# Reshaping a nanobody against a DUF4258 protein

The surface this nanobody covered was a mixed one: a positively charged helical stretch, strands bearing aromatic and aliphatic side chains, and loops carrying both kinds of charge. It belonged to a DUF4258 domain-containing protein from Campylobacterota.

Target sequence: MREAVYIGNIEWRQHALERMLQRGISRNEVKLAIQNGEILERYESDIPFPGALFFHFFTKTIHVVASFDEEEKRIYIITAYIPNNEYFDDDLKTRRRDEN

Starting nanobody: QVQLVESGGGLVQAGDSLRVSCAGSGFTFIILNMGWFRQAPGKEREFVASILRGGRTYYADSVRGRFTISRDNAESMMYLQMNSLKPEDTAVYYCAADPDEIDFRDPRSDILYWGQGTQVTVSS

A model of the two together, with the target as the first chain:
């Protein structure tokens, strides 16, 4: 995944771009999250391509969901959002088990 | 790009069981948070159940204990097992999905993908 961002082989889903705009998340922030971020969850059995959830903090915390075509070295940005305490613990990395 | 198709609806008697299915196709089924909604004539669409990509489930109070949501990621399928059906369960049942961490229970949520619905009718 990190190589595809490095060489600029990124496909942005339309709804991902729309939600990034609504949330003030730049394309550069998403690229940094994939390049330098922590992988919180791996979806290795996902079809057609495996995916992951990335965590990154620079000026704000973001989560990025992406999948990766290993054959074409292409990454697909599925969504990006600012995590909150409703669904994640105070570290913004660990899913809450209880509703609150 | 993601397509959701419901099946398994029909006419049943009160007290019967019925299983509705949602077939997913297109991109990235495993990463979707998924759920079921229903809409009875003259009413607003309401949340029934959801299952997150991590497997955690939620139920509306009116169906808790009678309905069970499940998913089969290998087959790209989501299911709703409906037991002890009542006439008030009569509705069109919709499957829904979104890759975001949104609250399916919040009626203001803008859920990205919807199926076309399957009719469930429960006669007394």
């Amino acid at each position: 995944m990190r190589e595809a961002v490095y060489i600029g082989n990124i496909e942005w889903r339309q709804h991902a771009l729309e939600r990034m705009l609504q949330r003030g998340i730049s394309r550069n922030e998403v690229k940094l999250a994939i390049q330098n971020g922590e992988i919180l969850e791996r979806y290795e059995s996902d079809i057609p391509f495996p995916g992951a959830l990335f965590f990154h903090f620079f000026t704000k915390t973001i989560h990025v969901v992406a999948s990766f075509d290993e054959e074409e070295k292409r990454i697909y940005i599925i969504t990006a959002y600012i995590p909150n305490n409703e669904y994640f613990d105070d570290d913004l990395k660990t899913r809450r088990r209880d509703e609150n | 790009q993601v397509q959701l198709v419901e099946s398994g609806g029909g006419l049943v008697q009160a007290g019967d069981s019925l299983r509705v299915s949602c077939a997913g196709s297109g991109f990235t089924f495993i990463i979707l948070n998924m759920g079921w909604f229903r809409q009875a004539p003259g009413k607003e669409r309401e949340f029934v159940a959801s299952i997150l990509r991590g497997g955690r489930t939620y139920y509306a109070d009116s169906v808790r204990g009678r309905f069970t949501i499940s998913r089969d990621n290998a087959e790209s399928m989501m299911y709703l097992q409906m037991n002890s059906l009542k006439p008030e369960d009569t509705a069109v049942y919709y499957c829904a999905a979104d890759p975001d961490e949104i609250d399916f229970r919040d009626p203001r949520s803008d859920i990205l993908y919807w199926g076309q619905g399957t009719q469930v009718t429960v006669s007394s």

None of these binders was made or tested, and every structure and binding effect was a prediction. Numbering ran sequentially along each chain, without an antibody scheme.

At the outset, the nanobody's CDR1 loop lay against target Tyr43, Asp46 and Ile78, CDR2 reached the loop around target Arg96, and CDR3 faced target His15, Arg19 and Arg23. In each round, a script mutated the baseline, meaning the best nanobody so far.

## Round 1: D100E, E101Y

Together, D100E and E101Y were predicted to impair binding. In CDR3, Asp100 had formed salt bridges with target Arg19 and Arg23, and Glu101 with target Arg95. Glutamate preserved the first charge and tyrosine removed the second, but the variant had no reliable pose to show which mattered.

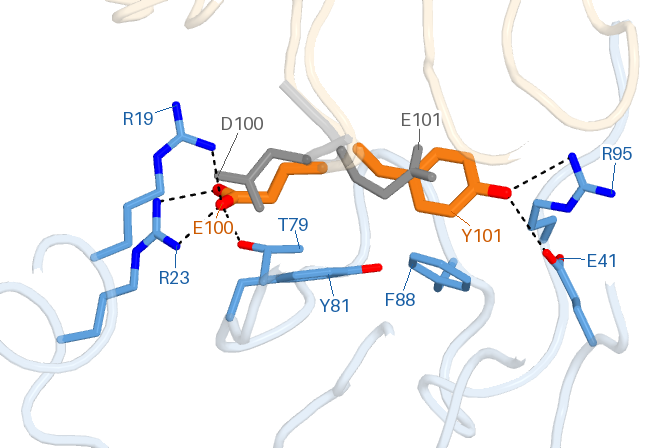
D100E and E101Y near target Arg19, Arg23 and Arg95, with old side chains gray, new ones orange and target residues blue. Throughout, dashed lines are the polar contacts of just the one model drawn; the text follows the consensus of the predictions, so the two can differ.

## Round 2: T28I, F29I, D100S, R105S

T28I, F29I, D100S and R105S ranked far worse, with no dependable pose. Binder Thr28 and Phe29 had hydrogen-bonded through their backbones, and Arg105 had no steady partner. That made the charge lost at position 100, opposite the target's arginines, a plausible cause.

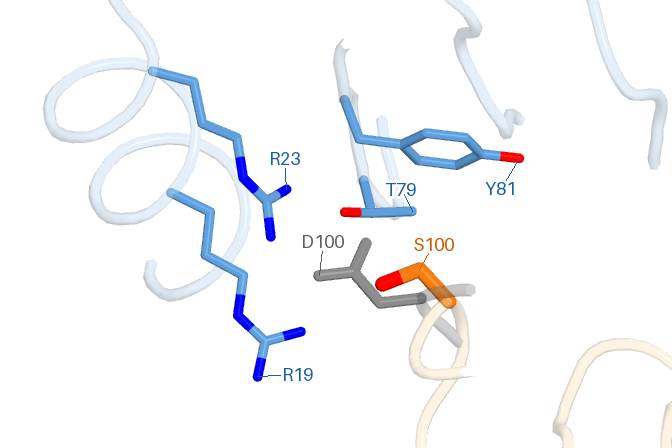
D100S, laid onto the baseline pose, near target Arg19 and Arg23.

## Round 3: L112G, Y113I

The calculation disfavored L112G with Y113I and could not place the variant confidently. In CDR3, Leu112 had rested against target His15, while Tyr113 had no lasting contact. Glycine left no side chain for that packing and may also have loosened the loop.

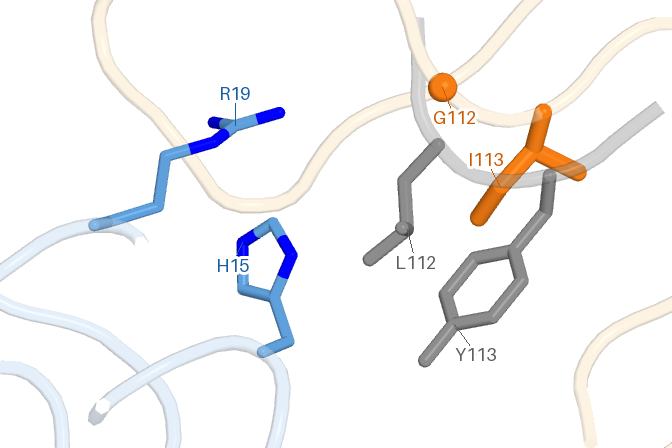
L112G and Y113I near target His15 and Arg19.

## Round 4: F27W, R56W

With F27W and R56W, predicted binding was essentially unchanged. In CDR1, Trp27 kept phenylalanine's contacts with target Pro48, Phe49 and Tyr76, trading Ile78 for Arg13. In CDR2, Trp56 retained a hydrogen bond to the backbone of target Arg96. The larger rings brought no net gain, so the baseline stayed.

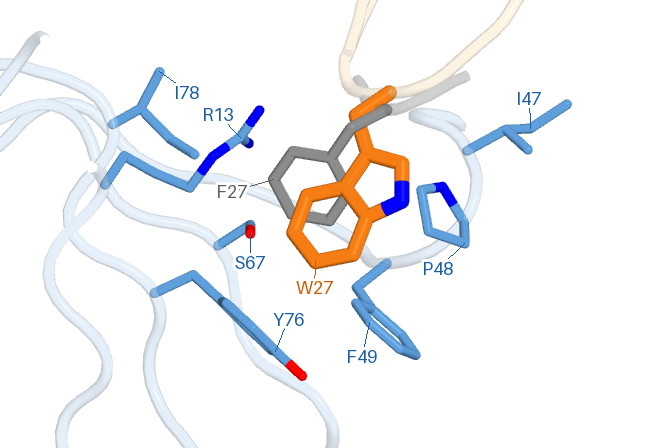
F27W among target Arg13, Pro48, Phe49 and Tyr76.

## Round 5: E101F, I102G, D103G, L112D

E101F, I102G, D103G and L112D gave what was expected to be a weaker binder. Binder Glu101 lost its charge opposite target Arg95, and position 112 became acidic beside target His15. Adjacent glycines may have made CDR3 too flexible, though no trustworthy pose emerged to check.

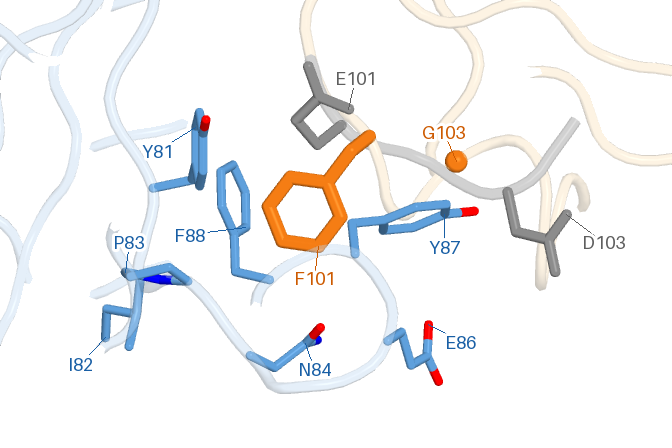
E101F and D103G near target Tyr81, Tyr87 and Phe88.

## Round 6: R53D, D98E

The pair R53D and D98E ranked worse, and its placement was uncertain. In CDR2, Arg53 had packed on and hydrogen-bonded to target Tyr43, a reach that aspartate lacks. In CDR3, lengthening Asp98 may have disturbed its salt bridge with target Arg19.

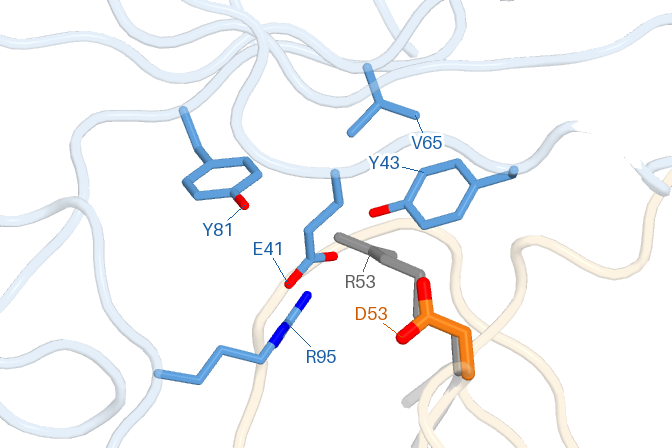
R53D, overlaid on the baseline pose, near target Glu41, Tyr43 and Arg95.

## Round 7: P99D, D100I

P99D with D100I was strongly disfavored, leaving no credible pose. Binder Pro99 had packed on target Ile78, and Asp100 had faced the arginines. Swapping their characters probably put a charge by a nonpolar patch and a hydrocarbon by a charged one.

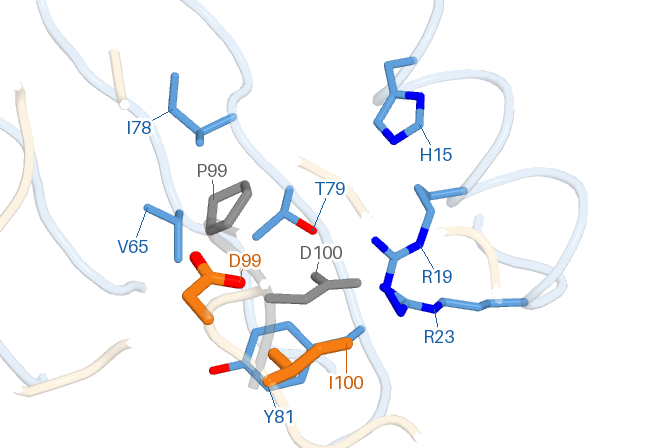
P99D and D100I near target Arg19, Arg23 and Ile78.

## Round 8: F29M, N33Q, Y58F, D100E

F29M, N33Q, Y58F and D100E were predicted to improve binding, and became the baseline. Binder Phe29 had offered a backbone hydrogen bond to target Asp46; flexible Met29 instead packed on target His15 and Ile78. Binder Glu100 kept the arginine salt bridges and a hydrogen bond to target Thr79, and now also reached Tyr81.

Binder Phe58 settled against target Tyr87, which Gln33 grazed. Elsewhere, binder Leu32 replaced Ile31 against target Tyr43, and Arg53 paired with target Asp46. No single mutation could take the credit, and D100E had fared differently in round 1.

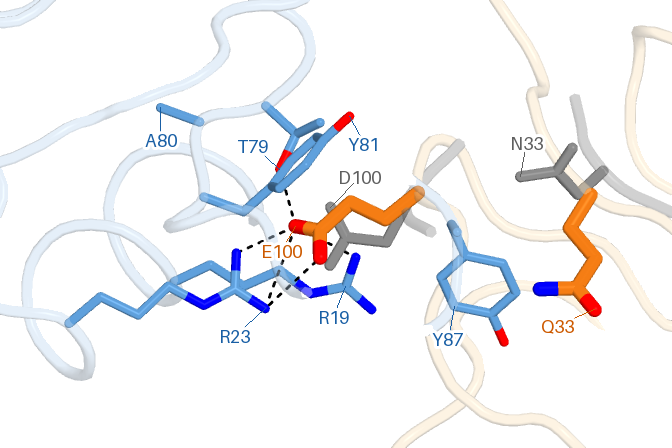
D100E and N33Q with target Arg19, Arg23, Tyr81 and Tyr87.

## Round 9: T28Y, L112S

Combining T28Y and L112S was predicted to impair binding severely. Binder Tyr28 exchanged threonine's hydrogen bond to target Arg13 for packing, and added a backbone bond to target Ser67. Binder Ser112 hydrogen-bonded to target His15 where leucine had packed. These modest exchanges did not readily explain so large a drop.

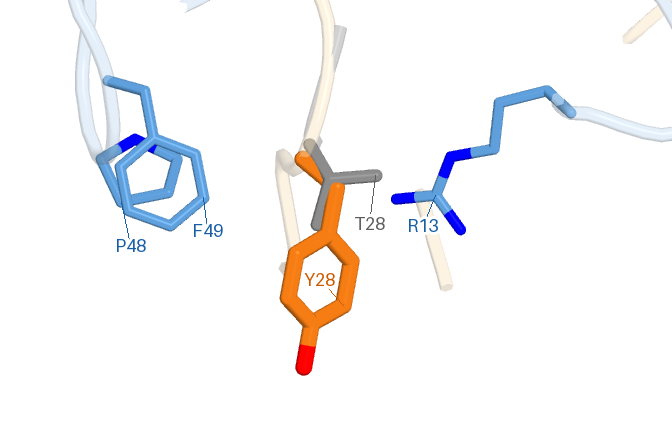
T28Y beside target Arg13, Pro48 and Phe49.

## Round 10: L32Q, D103F

L32Q and D103F ranked far below the baseline, without a settled pose. Binder Asp103 had sat near the like-charged target Glu86, so removing it might have offered relief. Any such benefit was outweighed, perhaps because polar Gln32 suited target Tyr43 less than leucine had.

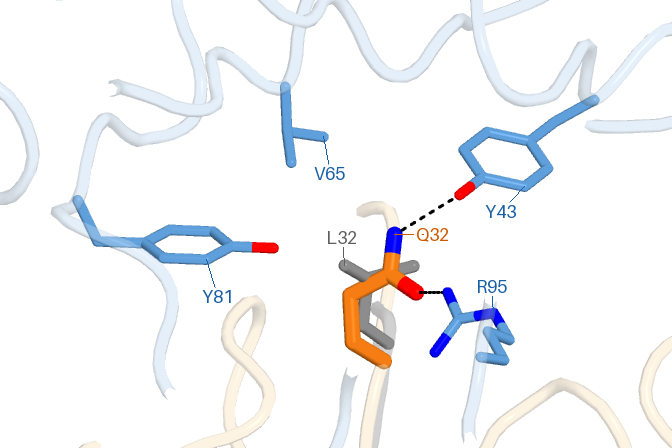
L32Q near target Tyr43 and Val65.

## Round 11: R53W, E101K, I102L, Y113E

R53W, E101K, I102L and Y113E made an expected much weaker binder, with no reliable pose. Binder Trp53 could not keep the salt bridge to target Asp46, and Lys101 put a positive charge where glutamate had paired with target Arg95. Either could have outweighed the other two mutations.

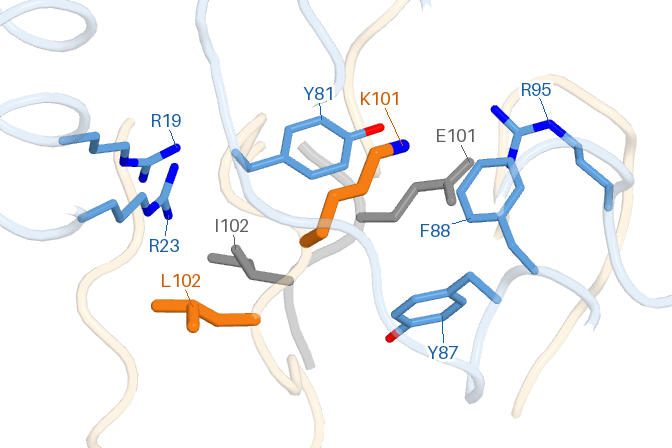
E101K and I102L, laid onto the baseline pose, near target Tyr87, Phe88 and Arg95.

## Round 12: G55Y, E100Y

The calculation strongly disfavored G55Y with E100Y and found no convincing placement. Binder Gly55 had no steady contact, though a bulky replacement could have strained CDR2. Tyrosine at binder position 100 could not form salt bridges with the target's arginines.

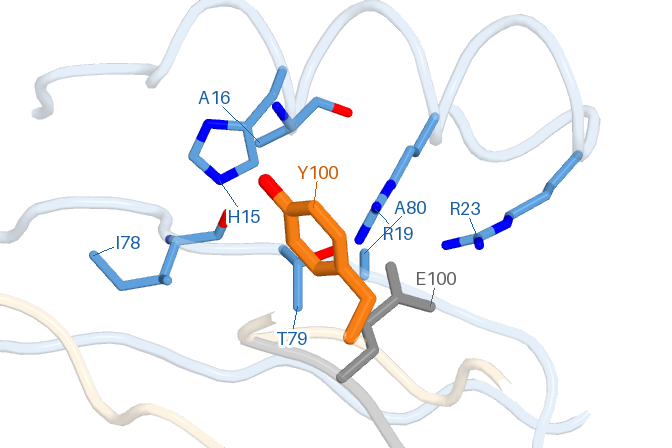
E100Y, superimposed on the baseline pose, near target Arg19, Arg23 and Thr79.

## Round 13: E101Y, Y113M

E101Y with Y113M was favored by the calculation and carried forward. Binder Tyr101 gave up the salt bridge to target Arg95, but packed on target Tyr87, Phe88 and Arg95 and hydrogen-bonded to Glu41. A ring with a polar tip seemed to suit that mixed pocket.

Binder Met113 made no steady contact, although an indirect contribution remained possible. E101Y had also appeared in the disfavored round 1, so its value apparently depended on the surrounding sequence.

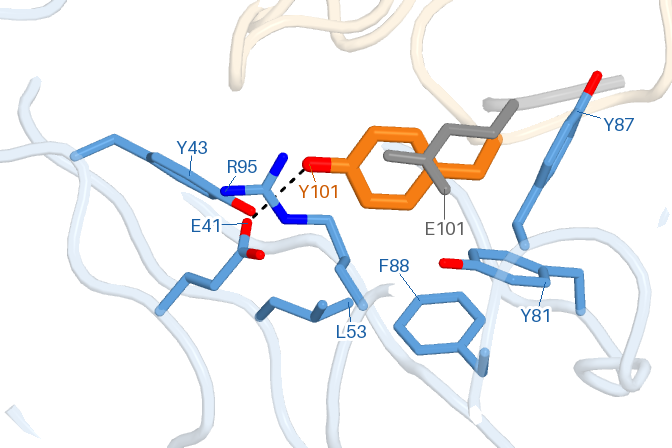
E101Y among target Glu41, Tyr87, Phe88 and Arg95.

## Round 14: T28V, L32S, D110N, L112G

T28V, L32S, D110N and L112G ranked far worse. Binder Val28 lost the hydrogen bonds to target Arg13, Ser32 left target Tyr43, and Gly112 only brushed target His15. Binder Asn110 kept its backbone bond to target Arg19. The pose shifted and binder Met29 lost its packing, suggesting that these small contacts had jointly held the nanobody in place.

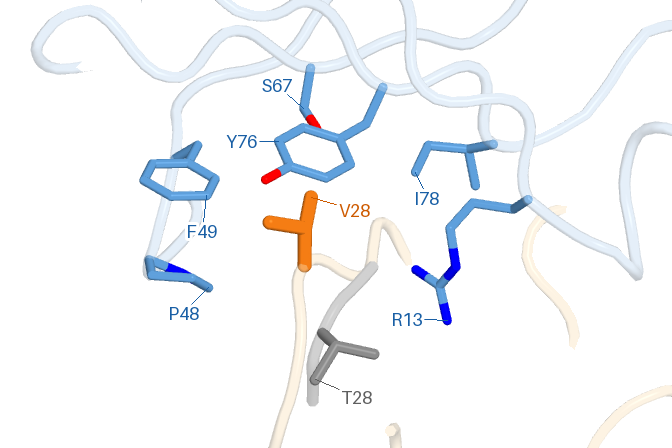
T28V near target Arg13 and Pro48.

## Round 15: D103N, I111L

D103N and I111L were predicted to impair binding greatly. Binder Asn103 removed a like charge near target Glu86, and Ile111 had scarcely met target Arg19. The contacts did not explain why such conservative CDR3 mutations left no dependable pose.

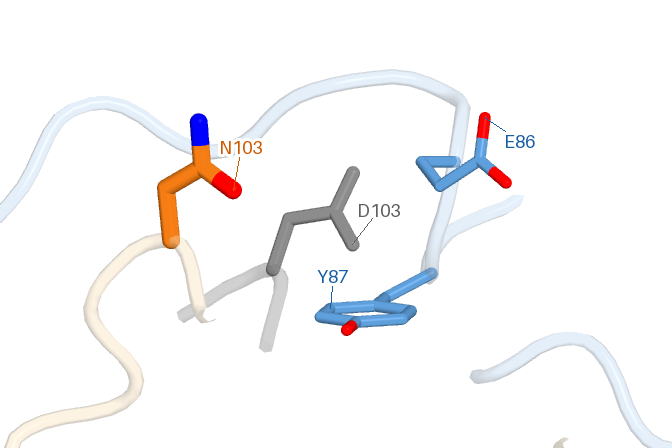
D103N, overlaid on the baseline pose, near target Glu86 and Tyr87.

## Round 16: L52E, E100L, D103E, D110A

A much weaker binder was expected from L52E, E100L, D103E and D110A, and its pose was unresolved. Binder Leu52 had packed on target Tyr87, and Asp110 had bonded to target Arg19 through its backbone. The likeliest cost was again the missing acid at position 100, though nothing isolated it.

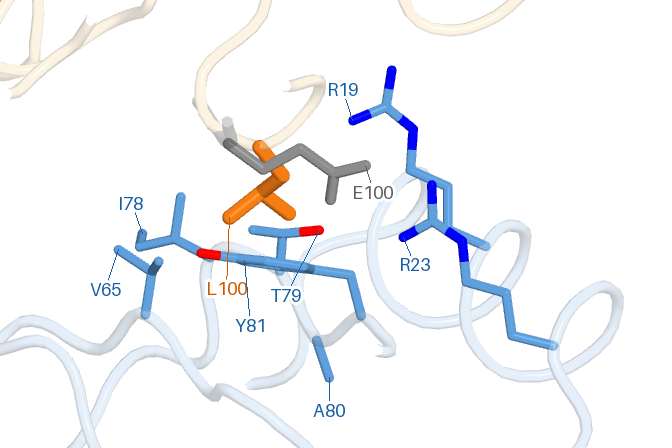
E100L, laid onto the baseline pose, near target Arg19, Arg23 and Tyr81.

## Round 17: L52D, F58Y

L52D and F58Y ranked better and formed the new baseline. In CDR2, Asp52 traded packing on target Tyr87 for a salt bridge with target Arg95, supplying the acid that position 101 no longer offered. The restored Tyr58 stayed against target Tyr87, met target Asp98 and hydrogen-bonded to the backbone of target Arg96.

Framework Arg64 also paired with target Asp98. These gains apparently outweighed a lost salt bridge between binder Arg105 and target Glu86, and binder Arg56's closeness to the target's arginines.

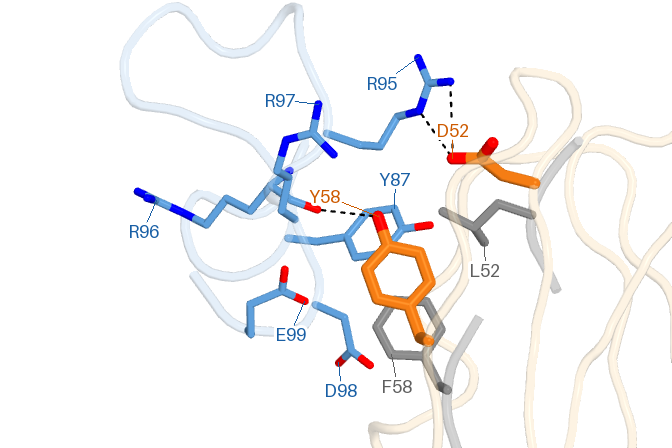
L52D and F58Y with target Tyr87, Arg95, Arg96 and Asp98.

## Round 18: T28E, L32V, E100V, D110S

T28E, L32V, E100V and D110S were heavily disfavored, with no credible placement. Binder Val100 could not pair with target Arg19 and Arg23, and the shorter Val32 may have fallen short of target Tyr43. Positions 28 and 110 had bonded through the backbone, making their roles harder to judge.

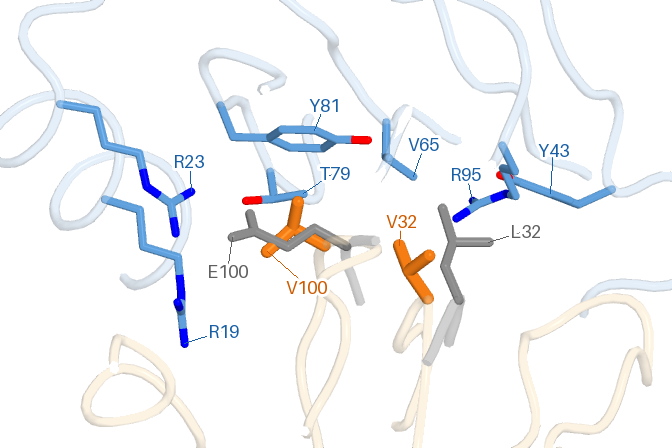
E100V and L32V near target Arg19, Arg23 and Tyr43.

## Round 19: M29F, E100D

M29F and E100D, both reversions, ranked far worse. Binder Asp100 kept its salt bridges but no longer reached target Tyr81. Binder Phe29 abandoned target His15 and Ile78, only skimming the Asp46 loop, and the pose shifted. The round suggested that at least one of Met29 and Glu100 mattered, without separating them.

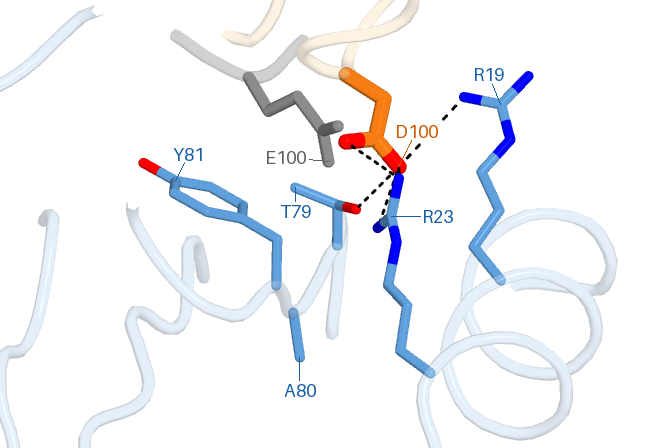
E100D near target Arg19, Arg23 and Tyr81.

## What the predictions favored

The best design came from round 17. It carried F29M, N33Q, L52D, D100E, E101Y and Y113M, had a confidently modelled interface and ranked far better than the start.

Final nanobody: QVQLVESGGGLVQAGDSLRVSCAGSGFTMIILQMGWFRQAPGKEREFVASIDRGGRTYYADSVRGRFTISRDNAESMMYLQMNSLKPEDTAVYYCAADPEYIDFRDPRSDILMWGQGTQVTVSS

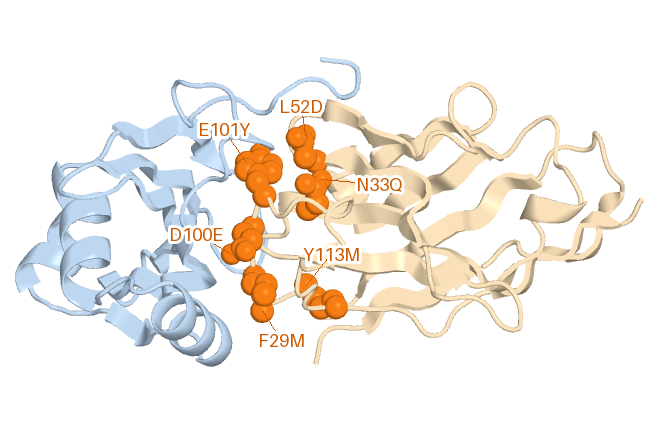
The final complex, with the target pale blue, the binder pale orange and side chains that differ from the start as orange spheres.

Because mutations always came in groups, each preference was an inference. The predictions favored acids facing the target's arginines: binder Glu100 at Arg19 and Arg23, binder Asp98 at Arg19, and binder Asp52 at Arg95. They favored tyrosines at binder positions 58 and 101, which combined hydrogen bonding with packing around target Tyr87. Nonpolar side chains completed the fit, with binder Met29, Pro99 and Leu112 covering target His15 and Ile78, and Ile30 and Leu32 against target Tyr43.

The things to avoid were an uncharged residue at binder position 100, small or polar replacements for Leu32 and Leu112, and the loss of Thr28 or Arg53. Every variant that altered binder Asp103 also ranked worse, so even an apparently awkward charge was best left in place.